# A nanobody against ribosome-binding factor A

The target was ribosome-binding factor A from a Marinimicrobia bacterium, and the binder was a nanobody. All structures and effects described here came from computation, not experiment.

Target sequence: MTISINSIKPYKRSTRLSNQIQKILCSIFIKDMLIDNAIISITKVNLSSDIKLANVHISIFTSNNTDPSEILDRIIKEKKEIKYKMGLLLNAKYVPELKFHLDTSMKSYDEINNLLKK

Starting nanobody: DVQLVESGGGLVQPGGSLRLSCAASGRIFGIILMGWFRQAPGKEREFVVAIFRRGGTLDAVSLEGRFTISRDNAKNTVYLQINSLRPEDTAVYYCASIIVDYDESSRYGVLNPYWGQGTLVTVSS

Backbone model:
């Protein structure tokens, strides 16, 4: 199967929007590090077919003493504020609702190695 | 835009202890994580321990708690206390940091790594 560059990039509007959302959310988490002792990475964003829901998959790198699910709970608790900030930066007609999912596919020290690569 | 300078390496006997220092200067306000890696001769660089801006720590499980990181915020310095030294701990120890930077063209905040020059720890048997 041959994949054309032009076919990939203009091919799906939802993919373009999900990439925008991913970049914006990354910036919000970096700028508004209200969650101490954690680095939050967005591994993917999946939009629903009607583009009203964004499923945001996150990986949480945190200290030995902190359960990543506790950090996820804090993110969920601030969902309204995160959505509001995203809406200010998102140049789209609709601001989708956010649903956060914990991505446990990577171990903590693999995450720090990836962040510290030269 | 951040400089990390390690010190405290040297020759030590097995069972001894050593304290390494890493002083940060420059754009230190953006540092969110500092830590230590090491590289033994002929081996890949491996994670040792890190400390977050608010004091939470993470260490490599394989090191059995013999490595302790601490921080002096007034001096912008982190310390690595290495206890019960073994010959296999012989390595160059590198200080590293993760800093928040902004990419002007994309309007995103990004996380960038910065590394020190390394300090050699030799444990003679």
């Amino acid at each position: 199967m041959t994949i054309s560059i032009n076919s990939i990039k203009p091919y799906k509007r939802s993919t373009r929007l999900s990439n925008q959302i991913q970049k914006i959310l990354c910036s919000i988490f970096i700028k508004d590090m209200l969650i101490d002792n954690a680095i939050i990475s967005i591994t993917k964003v999946n939009l629903s077919s009607d583009i009203k829901l964004a499923n945001v998959h996150i990986s949480i790198f945190t200290s030995n003493n902190t359960d990543p699910s506790e950090i996820l709970d804090r993110i969920i608790k601030e969902k309204k504020e995160i959505k509001y900030k995203m809406g200010l930066l998102l140049n789209a007609k609709y601001v989708p609702e956010l649903k956060f999912h914990l991505d446990t596919s990577m171990k903590s020290y693999d995450e720090i190695n990836n962040l510290l690569k030269k | 835009d951040v400089q990390l300078v390690e010190s405290g390496g040297g020759l030590v006997q097995p069972g001894g202890s050593l304290r390494l220092s890493c002083a940060a200067s420059g754009r230190i306000f953006g540092i969110i994580l500092m830590g230590w890696f090491r590289q033994a001769p002929g081996k890949e660089r491996e994670f040792v321990v890190a400390i977050f801006r608010r004091g939470g720590t993470l260490d490599a499980v394989s090191l059995e708690g013999r490595f302790t990181i601490s921080r002096d915020n007034a001096k912008n310095t982190v310390y690595l206390q290495i206890n019960s030294l073994r010959p296999e701990d012989t390595a160059v120890y590198y200080c590293a940091s993760i800093i928040v930077d902004y990419d002007e063209s994309s309007r995103y905040g990004v996380l960038n790594p910065y590394w020190g020059q390394g300090t050699l720890v030799t444990v003679s048997s």

Residues are numbered sequentially along each chain, without an antibody numbering scheme. The nanobody's CDR2 lay against two target loops, around Asp36 and Asn64, and the neighboring strand residues Ile39 and Phe61. CDR3 reached the target helix carrying Lys23 and Ile30. Framework aromatics, helped by CDR1 and CDR3, covered the target's C-terminal helix around Ile112 and Leu116.

## CDR contacts with the helices and strands

The first design changed the nanobody's Gly56 to Asn and Tyr108 to Ser. The glycine's backbone had hydrogen-bonded to the target's Asn37, and the tyrosine had rested against its Lys23. Predicted affinity was lower, and no reliable binding pose emerged. Lost packing or a less flexible CDR2 could each have been responsible.

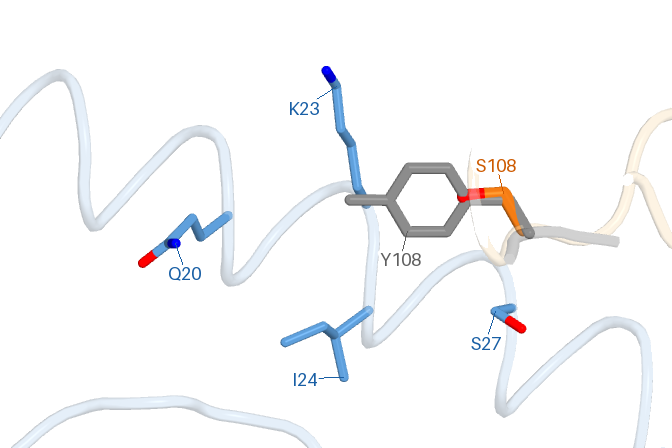
Tyr108 to Ser, overlaid on the earlier pose near Lys23, Ile24 and Ser27, with the old side chain gray, the new one orange and target residues blue. Each close-up shows one of several predicted models, with close polar atoms joined by dashes; the discussion ignores those that don't recur across predictions.

Next came Leu33 to Met and Tyr102 to Glu. The leucine had touched the target's Ile112, while the tyrosine only grazed its Lys31. Predicted affinity rose, making this the best design so far. Met33 packed against the target's Ile39, and Glu102 formed a salt bridge with Lys31. The nanobody's Gly109 also gained a backbone hydrogen bond to the target's Ser27. Charge pairing and a flexible hydrophobic side chain may both have helped.

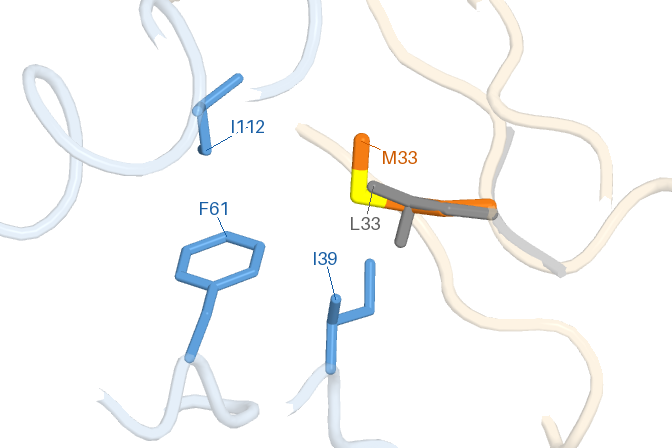
Leu33 to Met, with the target's Ile39, Phe61 and Ile112.

Leu111, which had leaned on the target's Ile30, was then changed to Tyr. Predicted affinity was much higher, and this replacement was carried forward too. Tyr111 packed against both Ile30 and Ile39 and hydrogen-bonded to the backbone of the target's Ile40. A ring spanning helix and strand, tipped with a hydroxyl, apparently outweighed the loss of Gly56's bond to the target's Asn37.

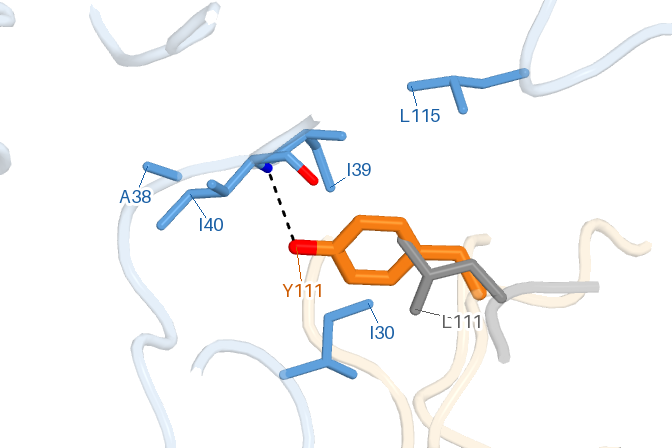
Leu111 to Tyr among the target's Ile30, Ile39, Ile40 and Leu115.

Another design paired Asp59 to Ser with Gly109 to Ser. Asp59 had hydrogen-bonded to the target's Asn64 and Tyr109, and the glycine to its Ser27. Predicted affinity fell. Ser59 made neither bond. Ser109 kept its bond and added packing, but the nanobody's Glu102 and Arg107 both lost their links to the target's Lys31. The missing polar contacts probably accounted for the decline.

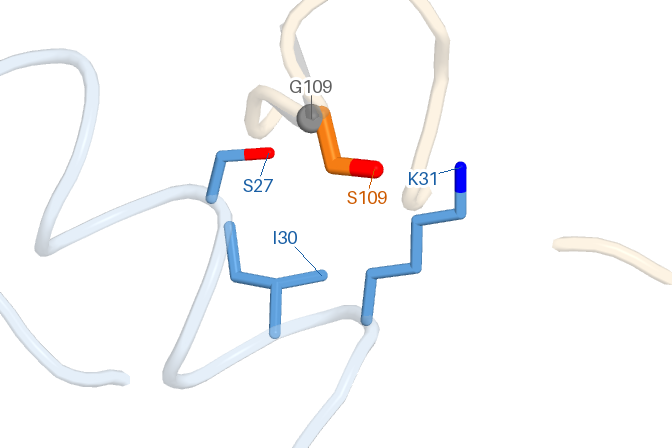
Gly109 to Ser beside the target's Ser27, Ile30 and Lys31.

## Aromatic packing and the edges of the interface

Phe52 to Ile was combined with Gly56 to Glu. The phenylalanine had nestled among the target's Asn37, Ala38, Phe61, Thr62 and Ser63, while the glycine just brushed Ser63. Predicted affinity dropped sharply, with no dependable pose. Isoleucine may have been a poor substitute for the broad ring, though the new charge could also have interfered.

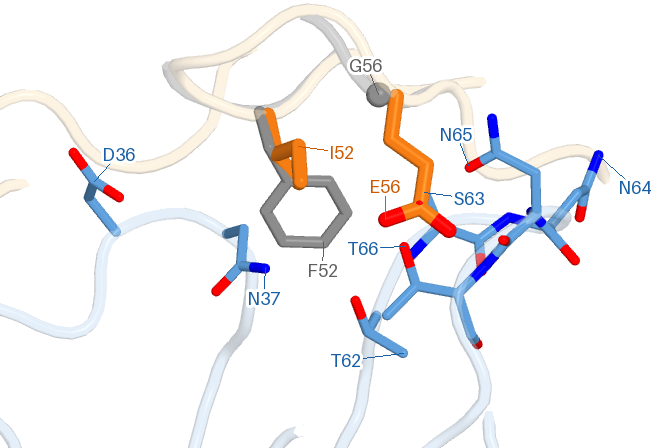
Phe52 to Ile and Gly56 to Glu, overlaid on the earlier pose near the target's Asn37, Thr62, Ser63 and Asn64.

In CDR3, Tyr108 to Leu came with Pro113 to Gly. The tyrosine had covered the target's Lys23, Ile24 and Ser27, and the proline its Leu116. With higher predicted affinity, this became the best design so far. Leu108 retained all three contacts, while Gly113 scarcely reached the target. Packing grew elsewhere, between Tyr111 and the target's Ile40 and between Leu58 and its Ser63 and Asn64, so the nanobody may have settled more snugly.

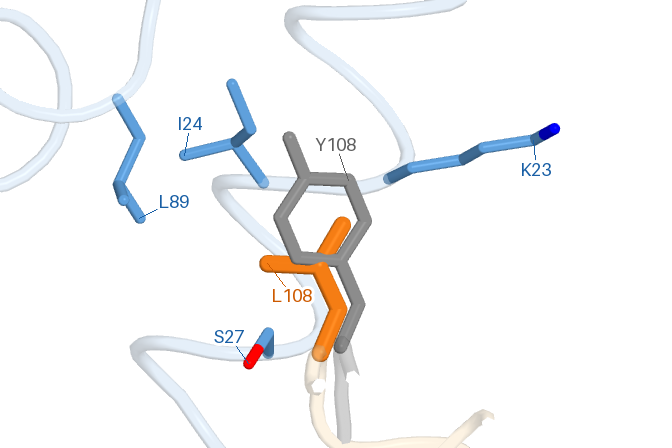
Tyr108 to Leu, with the target's Lys23, Ile24, Ser27 and Leu89.

The following design changed Leu58 to Ser and Val110 to Ser. Leu58 had lain against the target's Phe61, Ser63 and Asn64, whereas Val110 hardly met its Ile30. Predicted affinity was about the same, and neither replacement was kept. Ser58 traded packing on Asn64 for a hydrogen bond, perhaps an even exchange, and Ser110 remained peripheral.

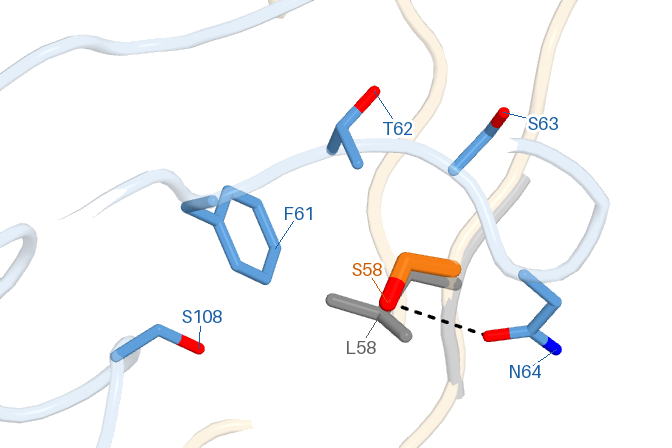
Leu58 to Ser near the target's Phe61, Ser63 and Asn64.

Ile32 to Arg was tried with Gly109 to Ala. The isoleucine had contacted the target's Ile39, and the glycine's backbone its Ser27. Predicted affinity barely moved, so the best design so far stood. Arg32 hydrogen-bonded to the backbone of the target's Ile30 and Ile35, possibly offsetting the lost hydrophobic contact. Ala109 kept the Ser27 bond and fitted against the helix.

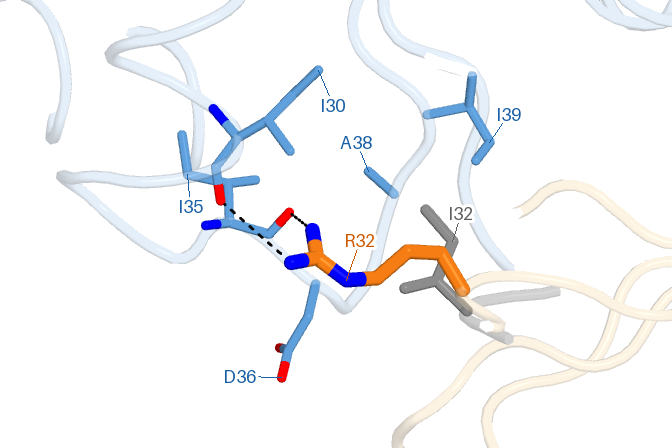
Ile32 to Arg, with the target's Ile30, Ile35, Asp36 and Ile39.

## Around the target's Ile30 and Asp36

Gly109 to Asp accompanied Tyr111 to Phe. The glycine had bonded to the target's Ser27, and the tyrosine had touched its Ile30, Ile39, Ile40 and Leu115. This design had much lower predicted affinity. Phe111 kept most of the packing but, lacking a hydroxyl, lost the Ile40 hydrogen bond. Asp109 pressed against the helix, and both links to the target's Lys31 disappeared. Either replacement could have been costly.

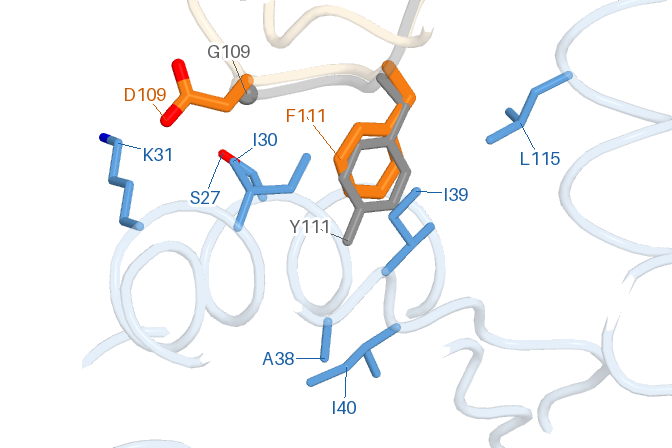
Tyr111 to Phe and Gly109 to Asp, with the target's Ser27, Ile30, Lys31, Ile39 and Ile40.

Arg53 to Lys and Val100 to Asp followed. The arginine had formed a salt bridge with the target's Asp36, and the valine had packed against its Ile30. Predicted affinity fell steeply, and the pose was uncertain. Lysine preserves the positive charge, so a carboxylate beside hydrophobic Ile30 was the likelier culprit, although it was not tested alone.

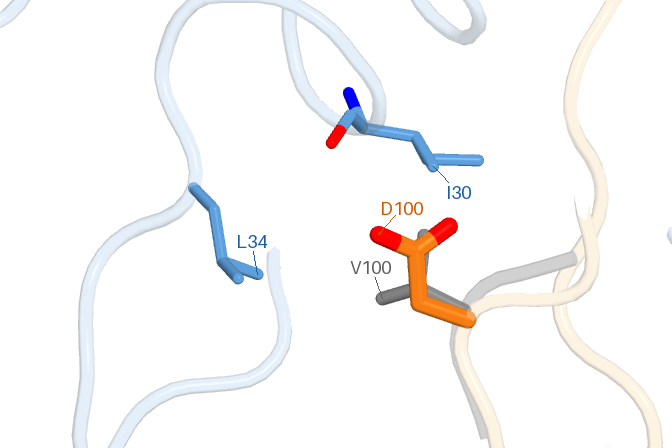
Val100 to Asp near the target's Ile30 and Leu34.

Arg54, which also made a salt bridge with the target's Asp36 and touched its Asn37, was changed to Gly. Predicted affinity was essentially unchanged, and the replacement was not adopted. Both salt bridges to Asp36 vanished, but Gly54 and Arg53 each formed a backbone-to-backbone hydrogen bond with it, which seemed to compensate.

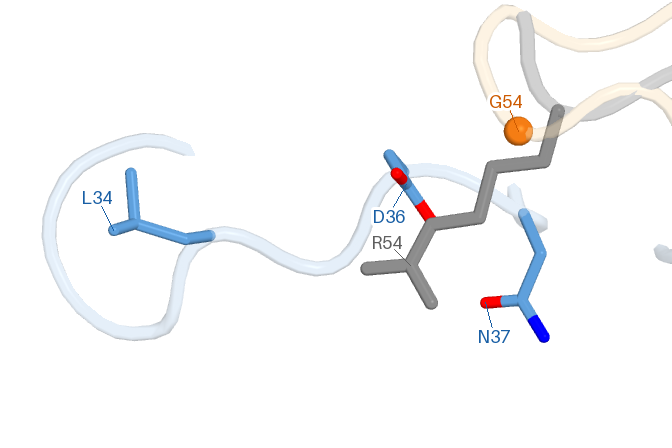
Arg54 to Gly, with the target's Leu34, Asp36 and Asn37.

## CDR2 loop contacts and the CDR3 helix face

One design joined Phe52 to Val with Asn112 to Gln. The ring had sat between the target loops carrying Asn37 and Ser63, while the asparagine only skimmed the target's Lys118. The result was far lower predicted affinity. Val52 touched only Asp36, and Gln112 stayed marginal. As with isoleucine, a smaller branched side chain probably could not fill the ring's place.

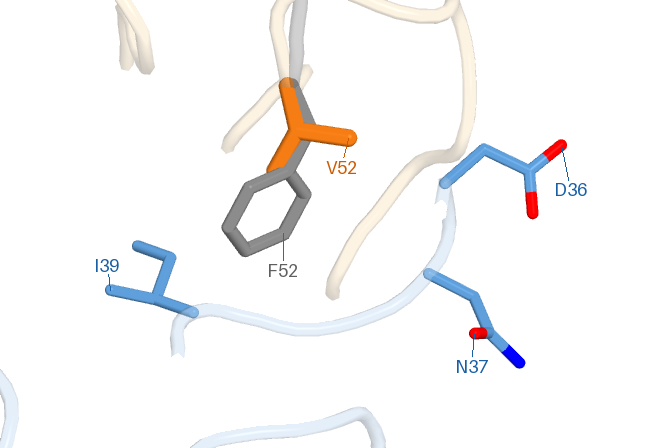
Phe52 to Val, with the old binder overlaid on the new pose near the target's Asp36, Asn37 and Ile39.

Arg54 to Met was paired with Thr57 to Val. The arginine had engaged the target's Asp36 and Asn37, and the threonine's backbone had bonded to that of its Asn64. Predicted affinity was much lower. Met54 lay on a different patch, the target's Cys26, Ile30, Ser41 and Ile42, and the Asn64 bond was gone. Since glycine had been tolerated at 54, the lost charge alone seemed insufficient; the added hydrophobicity may have favored a shifted pose.

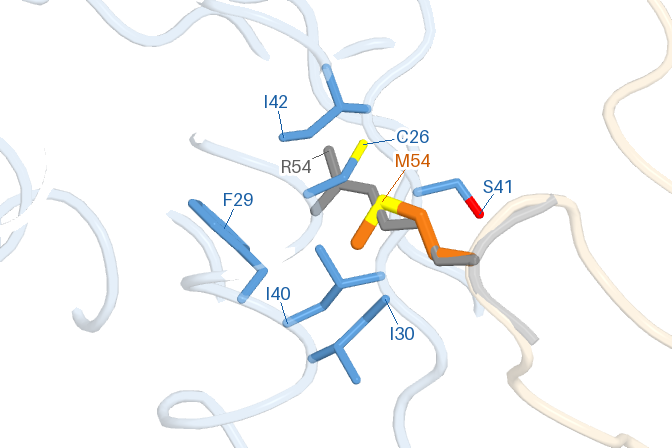
Arg54 to Met, with the old binder overlaid on the new pose near the target's Cys26, Ile30, Ser41 and Ile42.

Then came Thr57 to Phe and Val110 to Leu. Thr57 had held the backbone bond to the target's Asn64, and Val110 had grazed its Ile30. A large fall in predicted affinity followed. Phe57 kept the bond and Leu110 packed against the target's Ile30 and Lys31, but Glu102 lost its salt bridge. Extra bulk may have displaced neighbors, though the contacts did not fully explain so large a drop.

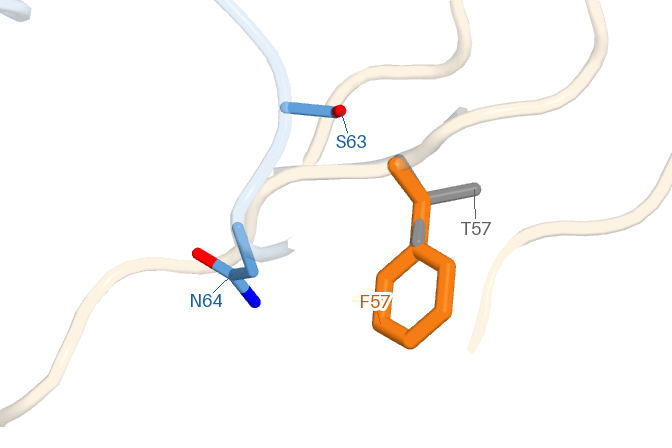
Thr57 to Phe beside the target's Ser63 and Asn64.

Arg54 to Glu and Gly109 to Tyr altered the residues bonded to the target's Asp36 and Ser27, respectively. Predicted affinity came out far lower. Neither salt bridge to Asp36 survived, plausibly because Glu54 repelled it. Tyr109 of the nanobody lay against the helix and, as with serine and aspartate there, Glu102 lost its bridge to the target's Lys31.

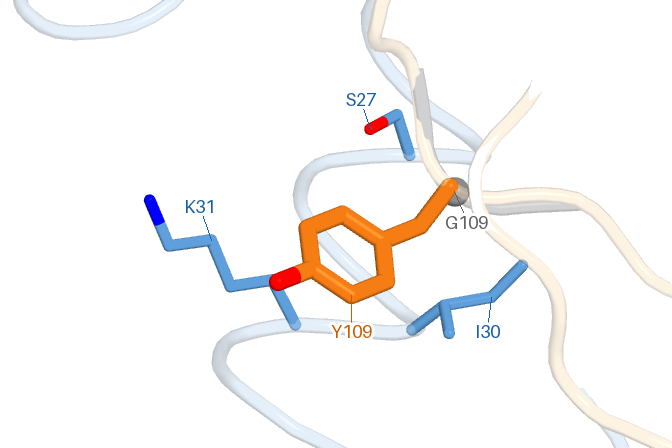
Gly109 to Tyr, with the target's Ser27, Ile30 and Lys31.

Leu108 to Glu was combined with Gly109 to Ala. The leucine had covered the target's Lys23, Ile24 and Ser27, and the glycine had bonded to Ser27. Predicted affinity declined sharply. Glu108 touched only Ser27, making no salt bridge with Lys23, and Arg107 lost its bond to the target's Lys31. Alanine at 109 had been tolerated earlier, which pointed to the lost hydrophobic packing at 108.

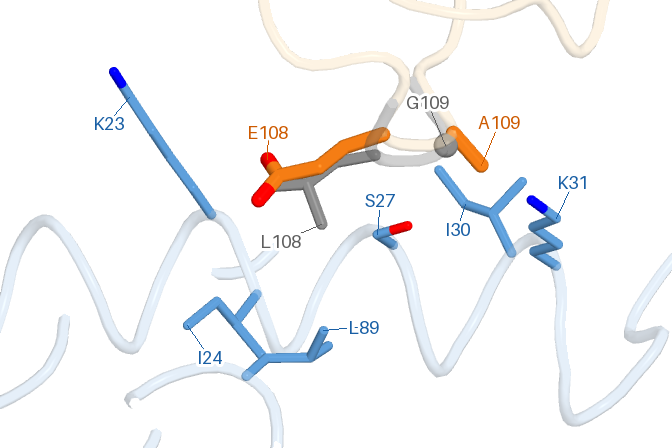
Leu108 to Glu and Gly109 to Ala, with the target's Lys23, Ile24, Ser27 and Lys31.

## What this target wants

The best design overall carried Leu33 to Met, Tyr102 to Glu, Tyr108 to Leu, Leu111 to Tyr and Pro113 to Gly. Its predicted affinity was much higher than the starting nanobody's, and its interface was modelled with confidence.

Final nanobody: DVQLVESGGGLVQPGGSLRLSCAASGRIFGIIMMGWFRQAPGKEREFVVAIFRRGGTLDAVSLEGRFTISRDNAKNTVYLQINSLRPEDTAVYYCASIIVDEDESSRLGVYNGYWGQGTLVTVSS

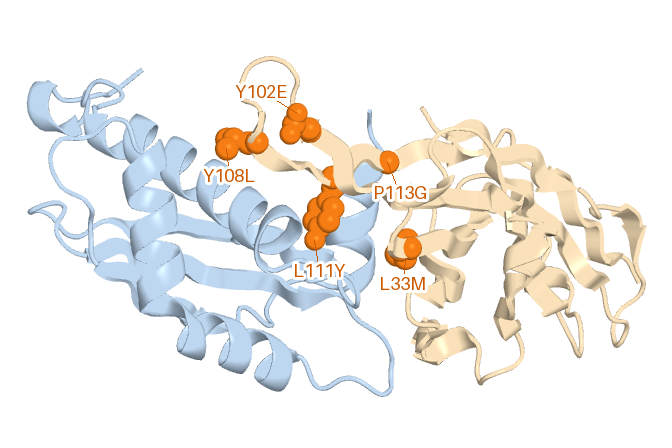
The final complex, with the target pale blue, the nanobody pale orange and side chains that differ from the start as orange spheres.

The predictions favor a hydrophobic center secured by polar contacts. The clearest preference is for Tyr at nanobody position 111, covering the target's Ile30 and Ile39 while bonding to its Ile40 backbone. Paired replacements also suggest keeping Phe52 between the target loops, nonpolar residues at 100 and 108 against the helix, Glu102 opposite the target's Lys31, and Asp59 beside its Asn64. The framework's Phe37, Phe47 and Trp115 covered the C-terminal helix but were never varied.

The predictions argue against shrinking Phe52, placing acids at nanobody positions 54, 100 or 108, or going beyond Gly or Ala at 109. Added bulk at 57 and 110 also looks risky, whereas 32 and 58 appear to accept polar residues that find hydrogen-bond partners.